# Editing a minibinder against the thioesterase THEM4

The target was acyl-coenzyme A thioesterase THEM4 from Actinomycetes.

Target sequence: MAGAHDHGDQQAPAGSGEGNVPGDGGVISRWTEHLAGQDTVEIGQRLPPHSPDCAGCGPNNPAGLHLHVVRTTTGVEAVHRFSDAQVGAPGIAHGGAVALAFDDLFGFALYTVGSLAVTRSLTIEYQAPFRLHHPYTFCAHVAQREGRRLLLHADAWDDTGRKAGSAAATFVVVGPGHFVASTEQSPR

Starting binder sequence: MSDKEKLKELIKALIEYLEKNVIVSFRILYELLELYSKVKNNPEFTEMVRKYMSDKMGYIGGGYSKPDEEKYKKAKEKFKKLLEELLKELD

The predicted pose of the binder on its target:
């Protein structure tokens, strides 16, 4: 079983945005735009990948899941089929691949609250096997906000509507300057 | 609030979301089916909601291929009309 990844900020590092390299279009720029305003409408109904090479959603990562995440009424969701590349037990997706799907989806859920946050914990309950080549619907949302702490919940259903798994995560909201050193070195 | 009144409020919210072109989550669609079963038990309605869910699954789950925007728009319009008819039946 894959452990939790403490890299919620790898997909959307917090930053002021004012120190960004002009016209870079990168991860920092996308998160800066998100922080500047909260919007329930996204271009094309699909949220842009965190980066081209993201293991969860990057279109250019040949080893990645290639998640396609959309913003919905209560959060974010994706429909995903695990391929042979994500096998664990025969015919069954590796628990780590399922964990990556949940973790990446939580990173997208930050679009719904307009705050930069970093992952503190990720807990996954595997309730039924995730079968390869079958579609699973993953839904994630911010369940509760307690000051700077965000509690996120997610569920995954198989194509018959039965729940196959669930996840909970805690994130901590960070200020705009949390990643200032990294943004001052922003690549082009 | 009674289950019937809860269902009416949910339906009104769903119609508004569909008009605003906001993607309605699968979690809310499952809640609709559960709540509907407590108020009525017409399998035709349930099957039509499941048809919309299937169309939505195909739209979202198409990978990096461009989704069929016109097919999904038609599915949303059919679903909205279904909800409007139920709302009238509930008063």
């Amino acid at each position: 079983m894959a452990g939790a990844h403490d890299h919620g900020d790898q997909q959307a590092p917090a930053g002021s945005g004012e120190g960004n390299v002009p016209g870079d279009g990168g991860v920092i720029s996308r998160w800066t735009e998100h922080l500047a305003g909260q919007d329930t409408v996204e271009i094309g109904q699909r949220l842009p990948p965190h980066s081209p090479d993201c293991a969860g959603c990057g279109p250019n990562n040949p080893a990645g899941l290639h998640l396609h995440v959309v913003r919905t009424t209560t959060g974010v969701e994706a429909v995903h089929r695990f391929s042979d590349a994500q096998v664990g037990a025969p015919g069954i997706a590796h628990g780590g691949a399922v964990a990556l799907a949940f973790d990446d989806l939580f990173g997208f859920a930050l679009y719904t609250v307009g705050s930069l946050a970093v992952t503190r914990s990720l807990t996954i309950e595997y309730q039924a096997p995730f079968r390869l080549h079958h579609p699973y619907t993953f839904c994630a949302h911010v369940a509760q906000r307690e000051g700077r702490r965000l509690l996120l919940h997610a569920d995954a259903w198989d194509d018959t509507g039965r729940k196959a798994g669930s996840a909970a995560a805690t994130f901590v909201v960070v200020g705009p300057g949390h990643f200032v050193a990294s943004t001052e070195q922003s690549p082009r | 609030m009674s289950d019937k009144e809860k269902l009416k409020e949910l339906i009104k919210a769903l119609i508004e979301y569909l008009e605003k072109n906001v993607i309605v989550s699968f979690r809310i669609l499952y809640e609709l089916l559960e709540l509907y079963s407590k108020v009525k038990n017409n399998p035709e309605f349930t099957e039509m909601v499941r048809k919309y869910m299937s169309d939505k699954m195909g739209y979202i789950g198409g990978g990096y291929s461009k989704p069929d925007e016109e097919k999904y728009k038609k599915a949303k319009e059919k679903f909205k009309k279904l909800l409007e008819e139920l709302l009238k039946e509930l008063d």

All structures and binding outcomes described here were computed predictions, and none was measured experimentally.

Step 1. Y17N, in the binder's first helix, was predicted to impair binding relative to the starting design, which served as the first template. Tyr17 had rested against target Thr73, and with asparagine there the binder could not be placed reliably. A short amide was probably a poor substitute for the reach and broad surface of the ring. The edit was dropped.

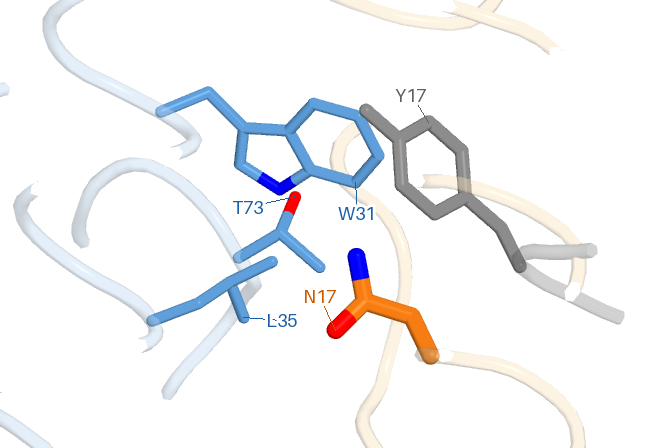
Y17N is shown with the old side chain in gray, the new one in orange, and target Trp31, Leu35 and Thr73 in blue. Dashes in these pictures mark polar contacts in a single prediction; some don't hold up in repeat predictions, and the text doesn't count them.

Step 2. Y17H in the first helix and K56Y in the third together lowered predicted affinity. They replaced the tyrosine lying on target Thr73 and the lysine forming a salt bridge with target Glu77, and no dependable binding mode emerged. Tyrosine cannot supply lysine's positive charge, but either edit could have been responsible. The template stayed unchanged.

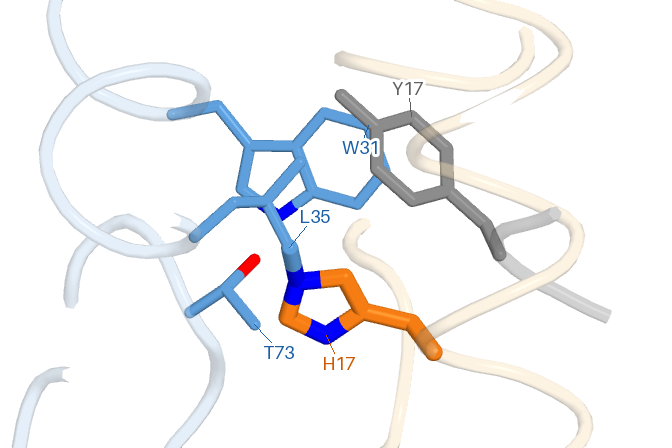
Y17H is shown with target Trp31, Leu35 and Thr73.

Step 3. With I28E in the second helix and G62S in the third, the modelled interface improved. Glu28 preserved isoleucine's contact with target Thr74 and added a hydrogen bond to target Thr73, a plausible pairing on this hydroxyl-rich loop. Binder Val22, Ile23 and Ser25 also gained packing against target Ile43, Gly44 and Thr74, respectively. Position 62 had no persistent contact before or after, although its contribution could not be separated out. Both edits entered the template.

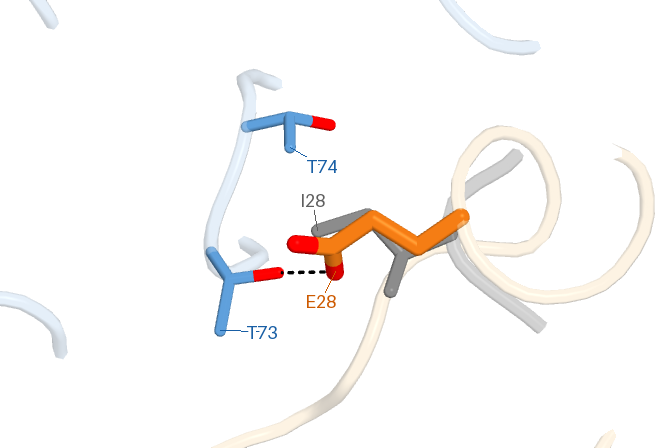
I28E is shown beside target Thr73 and Thr74.

Step 4. V22I, in the loop after the first helix, was predicted to be deleterious. Isoleucine touched target Ile43 and Thr73 just as valine had, but the backbone of binder Ser25 lost its hydrogen bond to Thr73. The extra carbon may have nudged the loop without finding a new partner. Val22 was retained.

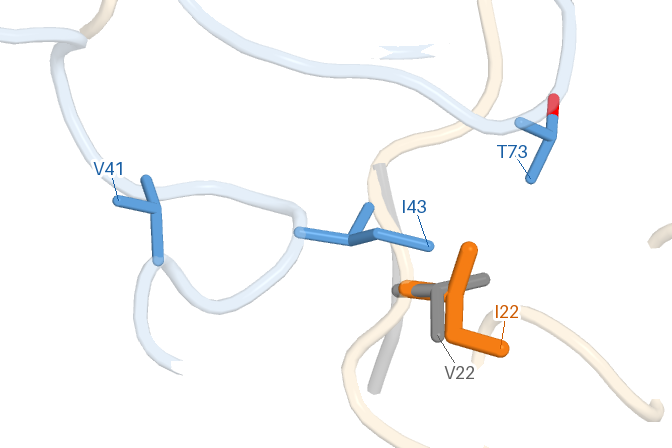
V22I is shown with target Val41, Ile43 and Thr73.

Step 5. Predicted affinity was higher after P67E, in the fourth helix. Neither proline nor glutamate engaged the target consistently, and binder Tyr64 lost its packing against target Pro59 and His68, so the contacts did not explain the gain. An effect on the binder's own helix was possible, since proline restricts the backbone. The edit was carried forward.

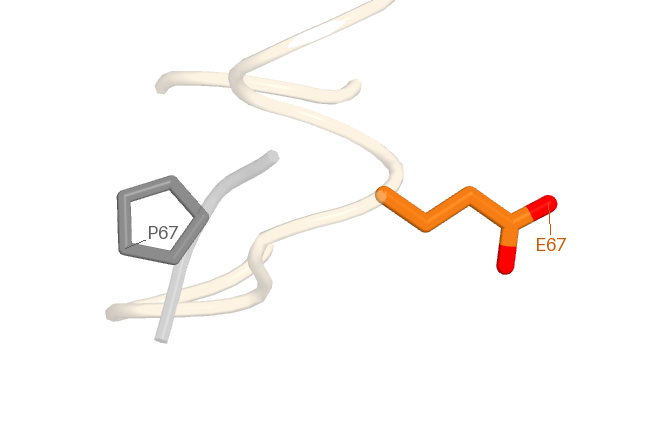
P67E is shown with the old binder laid onto the new pose and no target residue near enough to draw.

Step 6. I23E, in the loop after the first helix, was predicted to impair binding severely. Ile23 had nestled against target Gly44, Val70 and Thr72, with a main-chain hydrogen bond to the backbone of Thr73. The variant had no reliable placement on the target. Putting a carboxylate where a hydrocarbon side chain had packed probably carried a heavy cost in lost hydration. The template kept Ile23.

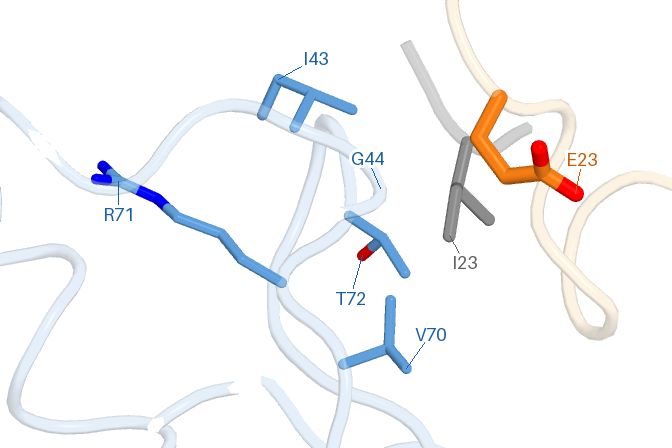
I23E is shown among target Ile43, Gly44, Val70, Arg71 and Thr72.

Step 7. The modelled interface deteriorated with G61R, near the end of the third helix, and G63S, in the following loop. Gly61 had only grazed target His68 and Val79, whereas Arg61 lay against Val79 but brought its positive charge near target Arg81. Ser63 lacked the backbone hydrogen bond that glycine had made to target Arg46. Binder Tyr59 also lost its bond to Arg46, and binder Ile60 left target Ala78. Charge repulsion, reduced backbone freedom or both could have contributed, and neither edit was kept.

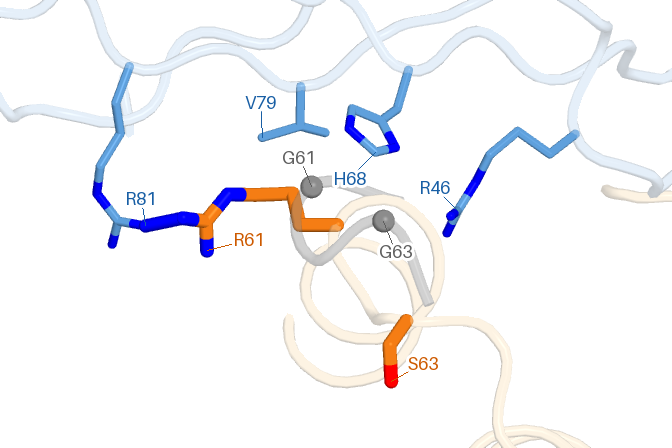
G61R and G63S are shown with target Arg46, His68, Val79 and Arg81.

Step 8. V22I, now made on the template containing Glu67, gave lower predicted affinity. Position 22 still met target Ile43 and Thr73, and binder Ile60 gained contact with target Glu77, but the backbone bond from binder Ser25 to Thr73 vanished again. The repetition supported the idea that added bulk disturbed this loop. The edit was discarded.

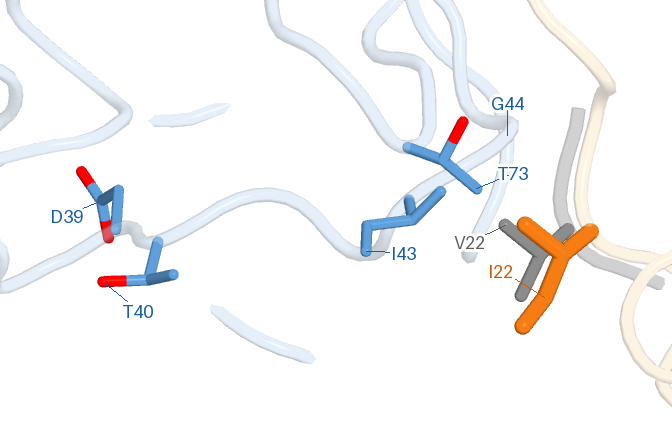
V22I is shown with target Asp39, Thr40, Ile43, Gly44 and Thr73.

Step 9. I60V, in the third helix, was predicted to be beneficial. Valine preserved the packing against target Val70, Ala78 and Val79, although target Arg46 lost both its hydrogen bond with this residue's backbone and its packing with binder Tyr64. Meanwhile, binder Phe26 reached target Val79, and binder Arg27 bonded to the backbone of target Cys139. The smaller side chain may have covered the hydrophobic patch while letting the second helix settle closer. Val60 joined the template.

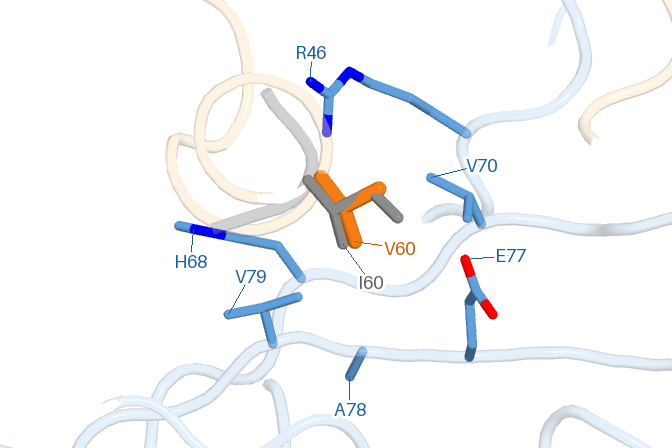
I60V is shown with target Arg46, His68, Val70, Glu77, Ala78 and Val79.

Step 10. Combining the loop edit I23N with F26R, at the start of the second helix, made predicted affinity much lower. Ile23 had contacted target Val70 and Thr72 and paired with the Thr73 backbone. Phe26 had covered target Glu77, Val79 and Thr137 while its backbone bonded to Glu77. The variant yielded no trustworthy complex, plausibly because two hydrophobic anchors became polar at once, though their separate costs were unknown. Both edits were dropped.

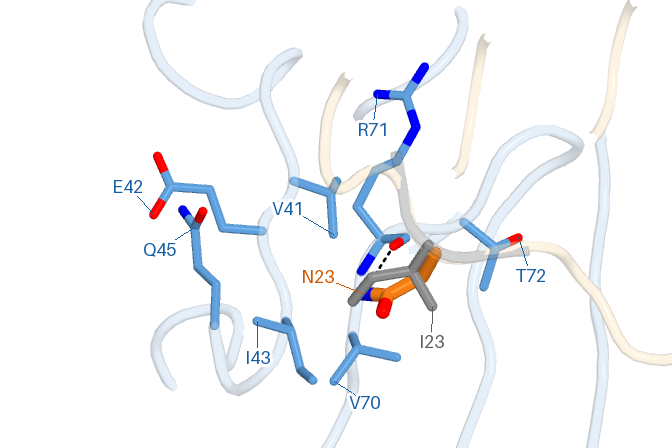
I23N is shown with target residues including Ile43, Gln45, Val70 and Thr72.

Step 11. I23E, made on the template containing Val60, was predicted to be strongly deleterious. Glu23 touched target Gly44 but gave up isoleucine's contacts with Val70 and Thr72 and its backbone bond to Thr73. It also sat close to the negative charge of target Glu77. Binder Val60 lost target Val70, among other shifts, and new packing such as binder Met57 on target Pro135 did not compensate. This suggested that repulsion compounded the loss of nonpolar packing. Ile23 stayed.

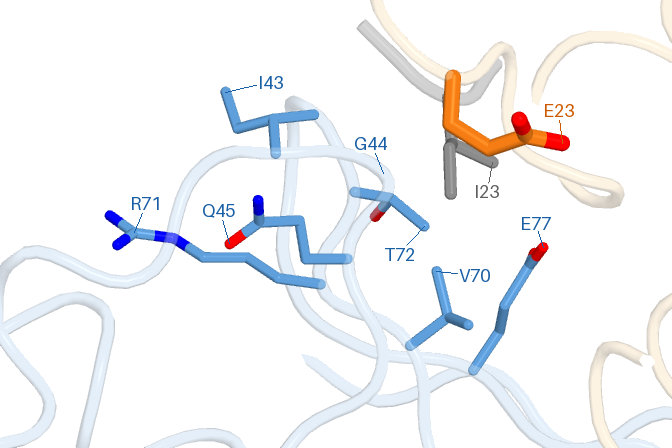
I23E is shown with target residues including Gly44, Val70, Thr72 and Glu77.

Step 12. After Y72I, in the binder's fourth helix, the modelled interface deteriorated sharply. Neither side chain held a lasting contact with the target, yet binder Ile23 lost its packing against target Val70 and Thr72 and its backbone bond to Thr73. Gains by binder Ser25 on target Thr72 and binder Arg27 on target His141 did not offset this. The tyrosine may have supported the fold that positioned Ile23, and it remained in the template.

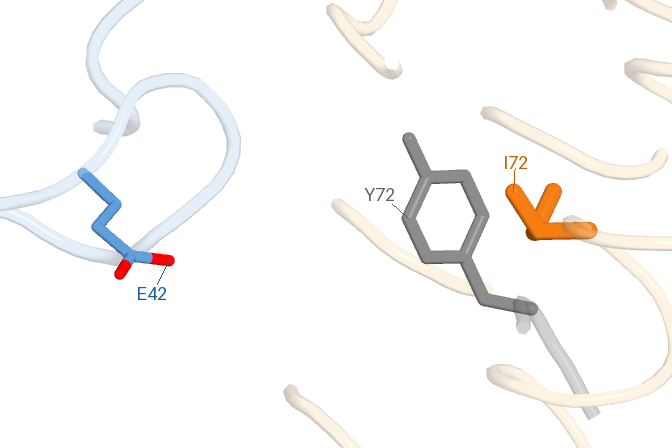
Y72I is shown with target Glu42.

Step 13. K20H in the first helix and S62L in the third were together predicted to impair binding greatly. Lys20 had only brushed target Thr40, and Ser62 had been at the fringe of target Arg46 and His68. The variant could not be positioned with confidence. A bulky leucine might have suited that polar edge poorly, but such light contacts did not explain the size of the loss or identify the responsible edit. Neither was retained.

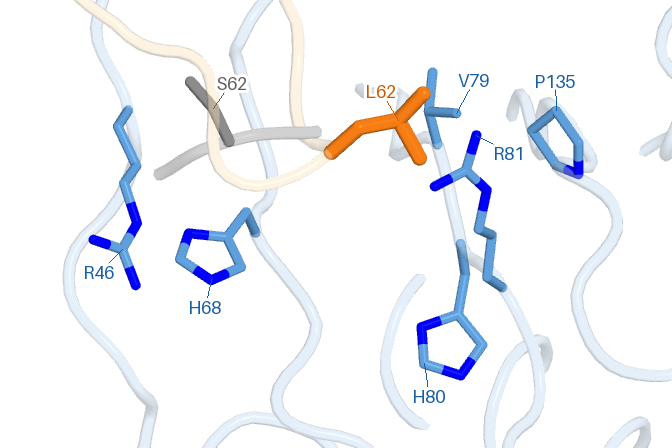
S62L is shown with target residues including Arg46, His68, Val79 and Arg81.

Step 14. Predicted affinity was lower with E28D in the second helix and S62N in the third. Asp28 kept the hydrogen bond to target Thr73 but lost glutamate's packing against Thr74, consistent with its shorter reach. Position 62 remained peripheral, skimming target His68 and Arg81 instead of Arg46 and His68. Either change could have mattered, and the template was left as it was.

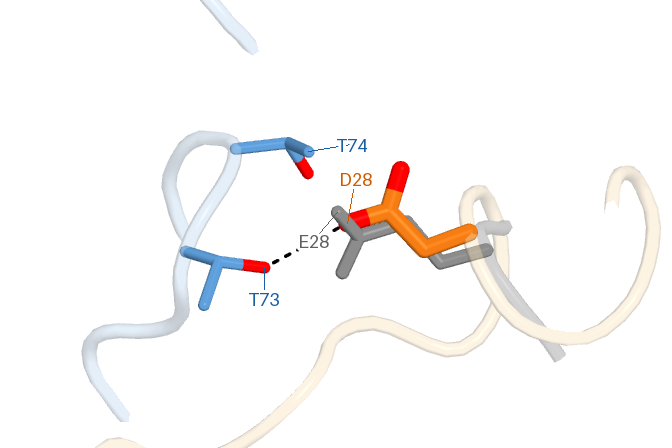
E28D is shown beside target Thr73 and Thr74.

Step 15. V22I together with Y64Q, in the loop after the third helix, was predicted to improve binding. Tyr64 had scarcely reached target Arg46, whereas Gln64 hydrogen-bonded to the backbones of target Gly44 and Arg46 and fitted against Gln45, Arg46 and Val70. A flexible amide that can donate and accept hydrogen bonds suits such exposed backbone. Val22 had rested on target Thr73, but Ile22 only grazed it and Ile43. Binder Ile23 lost its backbone bond to Thr73, and binder Ser25 exchanged its contacts with target Thr74 for packing on Thr72. Since V22I alone had twice been unfavorable, Gln64 was the likelier source of the gain, but it was never tested alone. Both edits were carried forward.

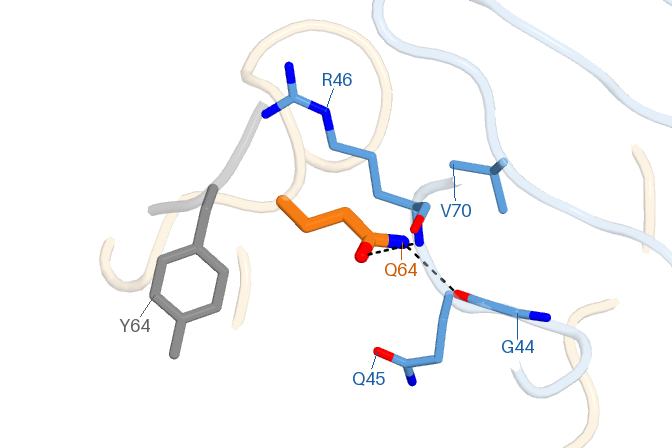
Y64Q is shown with target Gly44, Gln45, Arg46 and Val70.

Step 16. M48K in the third helix and S65N in the following loop gave far lower predicted affinity. Neither position had a stable target contact before or after, and binder Ser25 merely lost its packing on target Thr72, which left the large effect unexplained. A charge in place of methionine might have disturbed the binder's own packing, but the edits were not separated. Both were dropped.

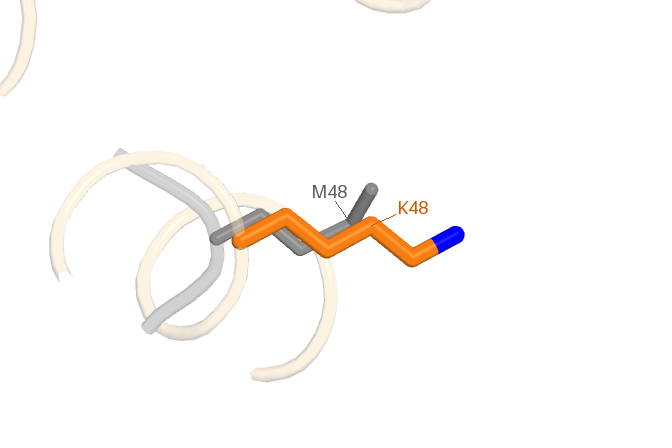
M48K is shown with no target residue near enough to draw.

The best design was the template from step 15, carrying V22I, I28E, I60V, G62S, Y64Q and P67E. Its predicted binding was far better than that of the starting design, and its interface was modelled with confidence.

Final binder sequence: MSDKEKLKELIKALIEYLEKNIIVSFRELYELLELYSKVKNNPEFTEMVRKYMSDKMGYVGSGQSKEDEEKYKKAKEKFKKLLEELLKELD

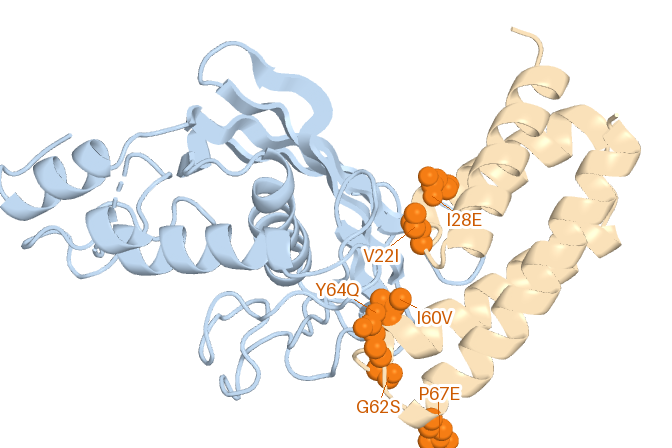
The final complex is shown with the target in pale blue, the binder in pale orange, and side chains that differ from the start as orange spheres.

The predictions favored a nonpolar center: binder Ile23 against target Gly44 and Thr72, Phe26 and Met57 over target Val79 and Thr137, and a compact Val60 on target Val70, Ala78 and Val79. Aromatic rings flanked it, with binder Tyr17 on target Thr73 and binder Tyr30 on target Trp157 and Gly161.

Around that center, they favored matched polar groups. Binder Lys56 and Arg27 formed salt bridges with target Glu77 and Asp155, while Arg27, Arg50 and Gln64 hydrogen-bonded to the target's backbone. Binder Gly61 and Gly63 offered their own backbones to target His68. Glu28 arrived in a favorable pair, although it was not among the final contacts.

The predictions disfavored an acid at binder position 23, asparagine at 17, isoleucine at 22 as a lone edit, and the joint replacement of Gly61 and Gly63. They also argued for caution with binder Tyr72 and the Met48 and Ser65 pair, where edits without direct target contact were predicted to be very costly.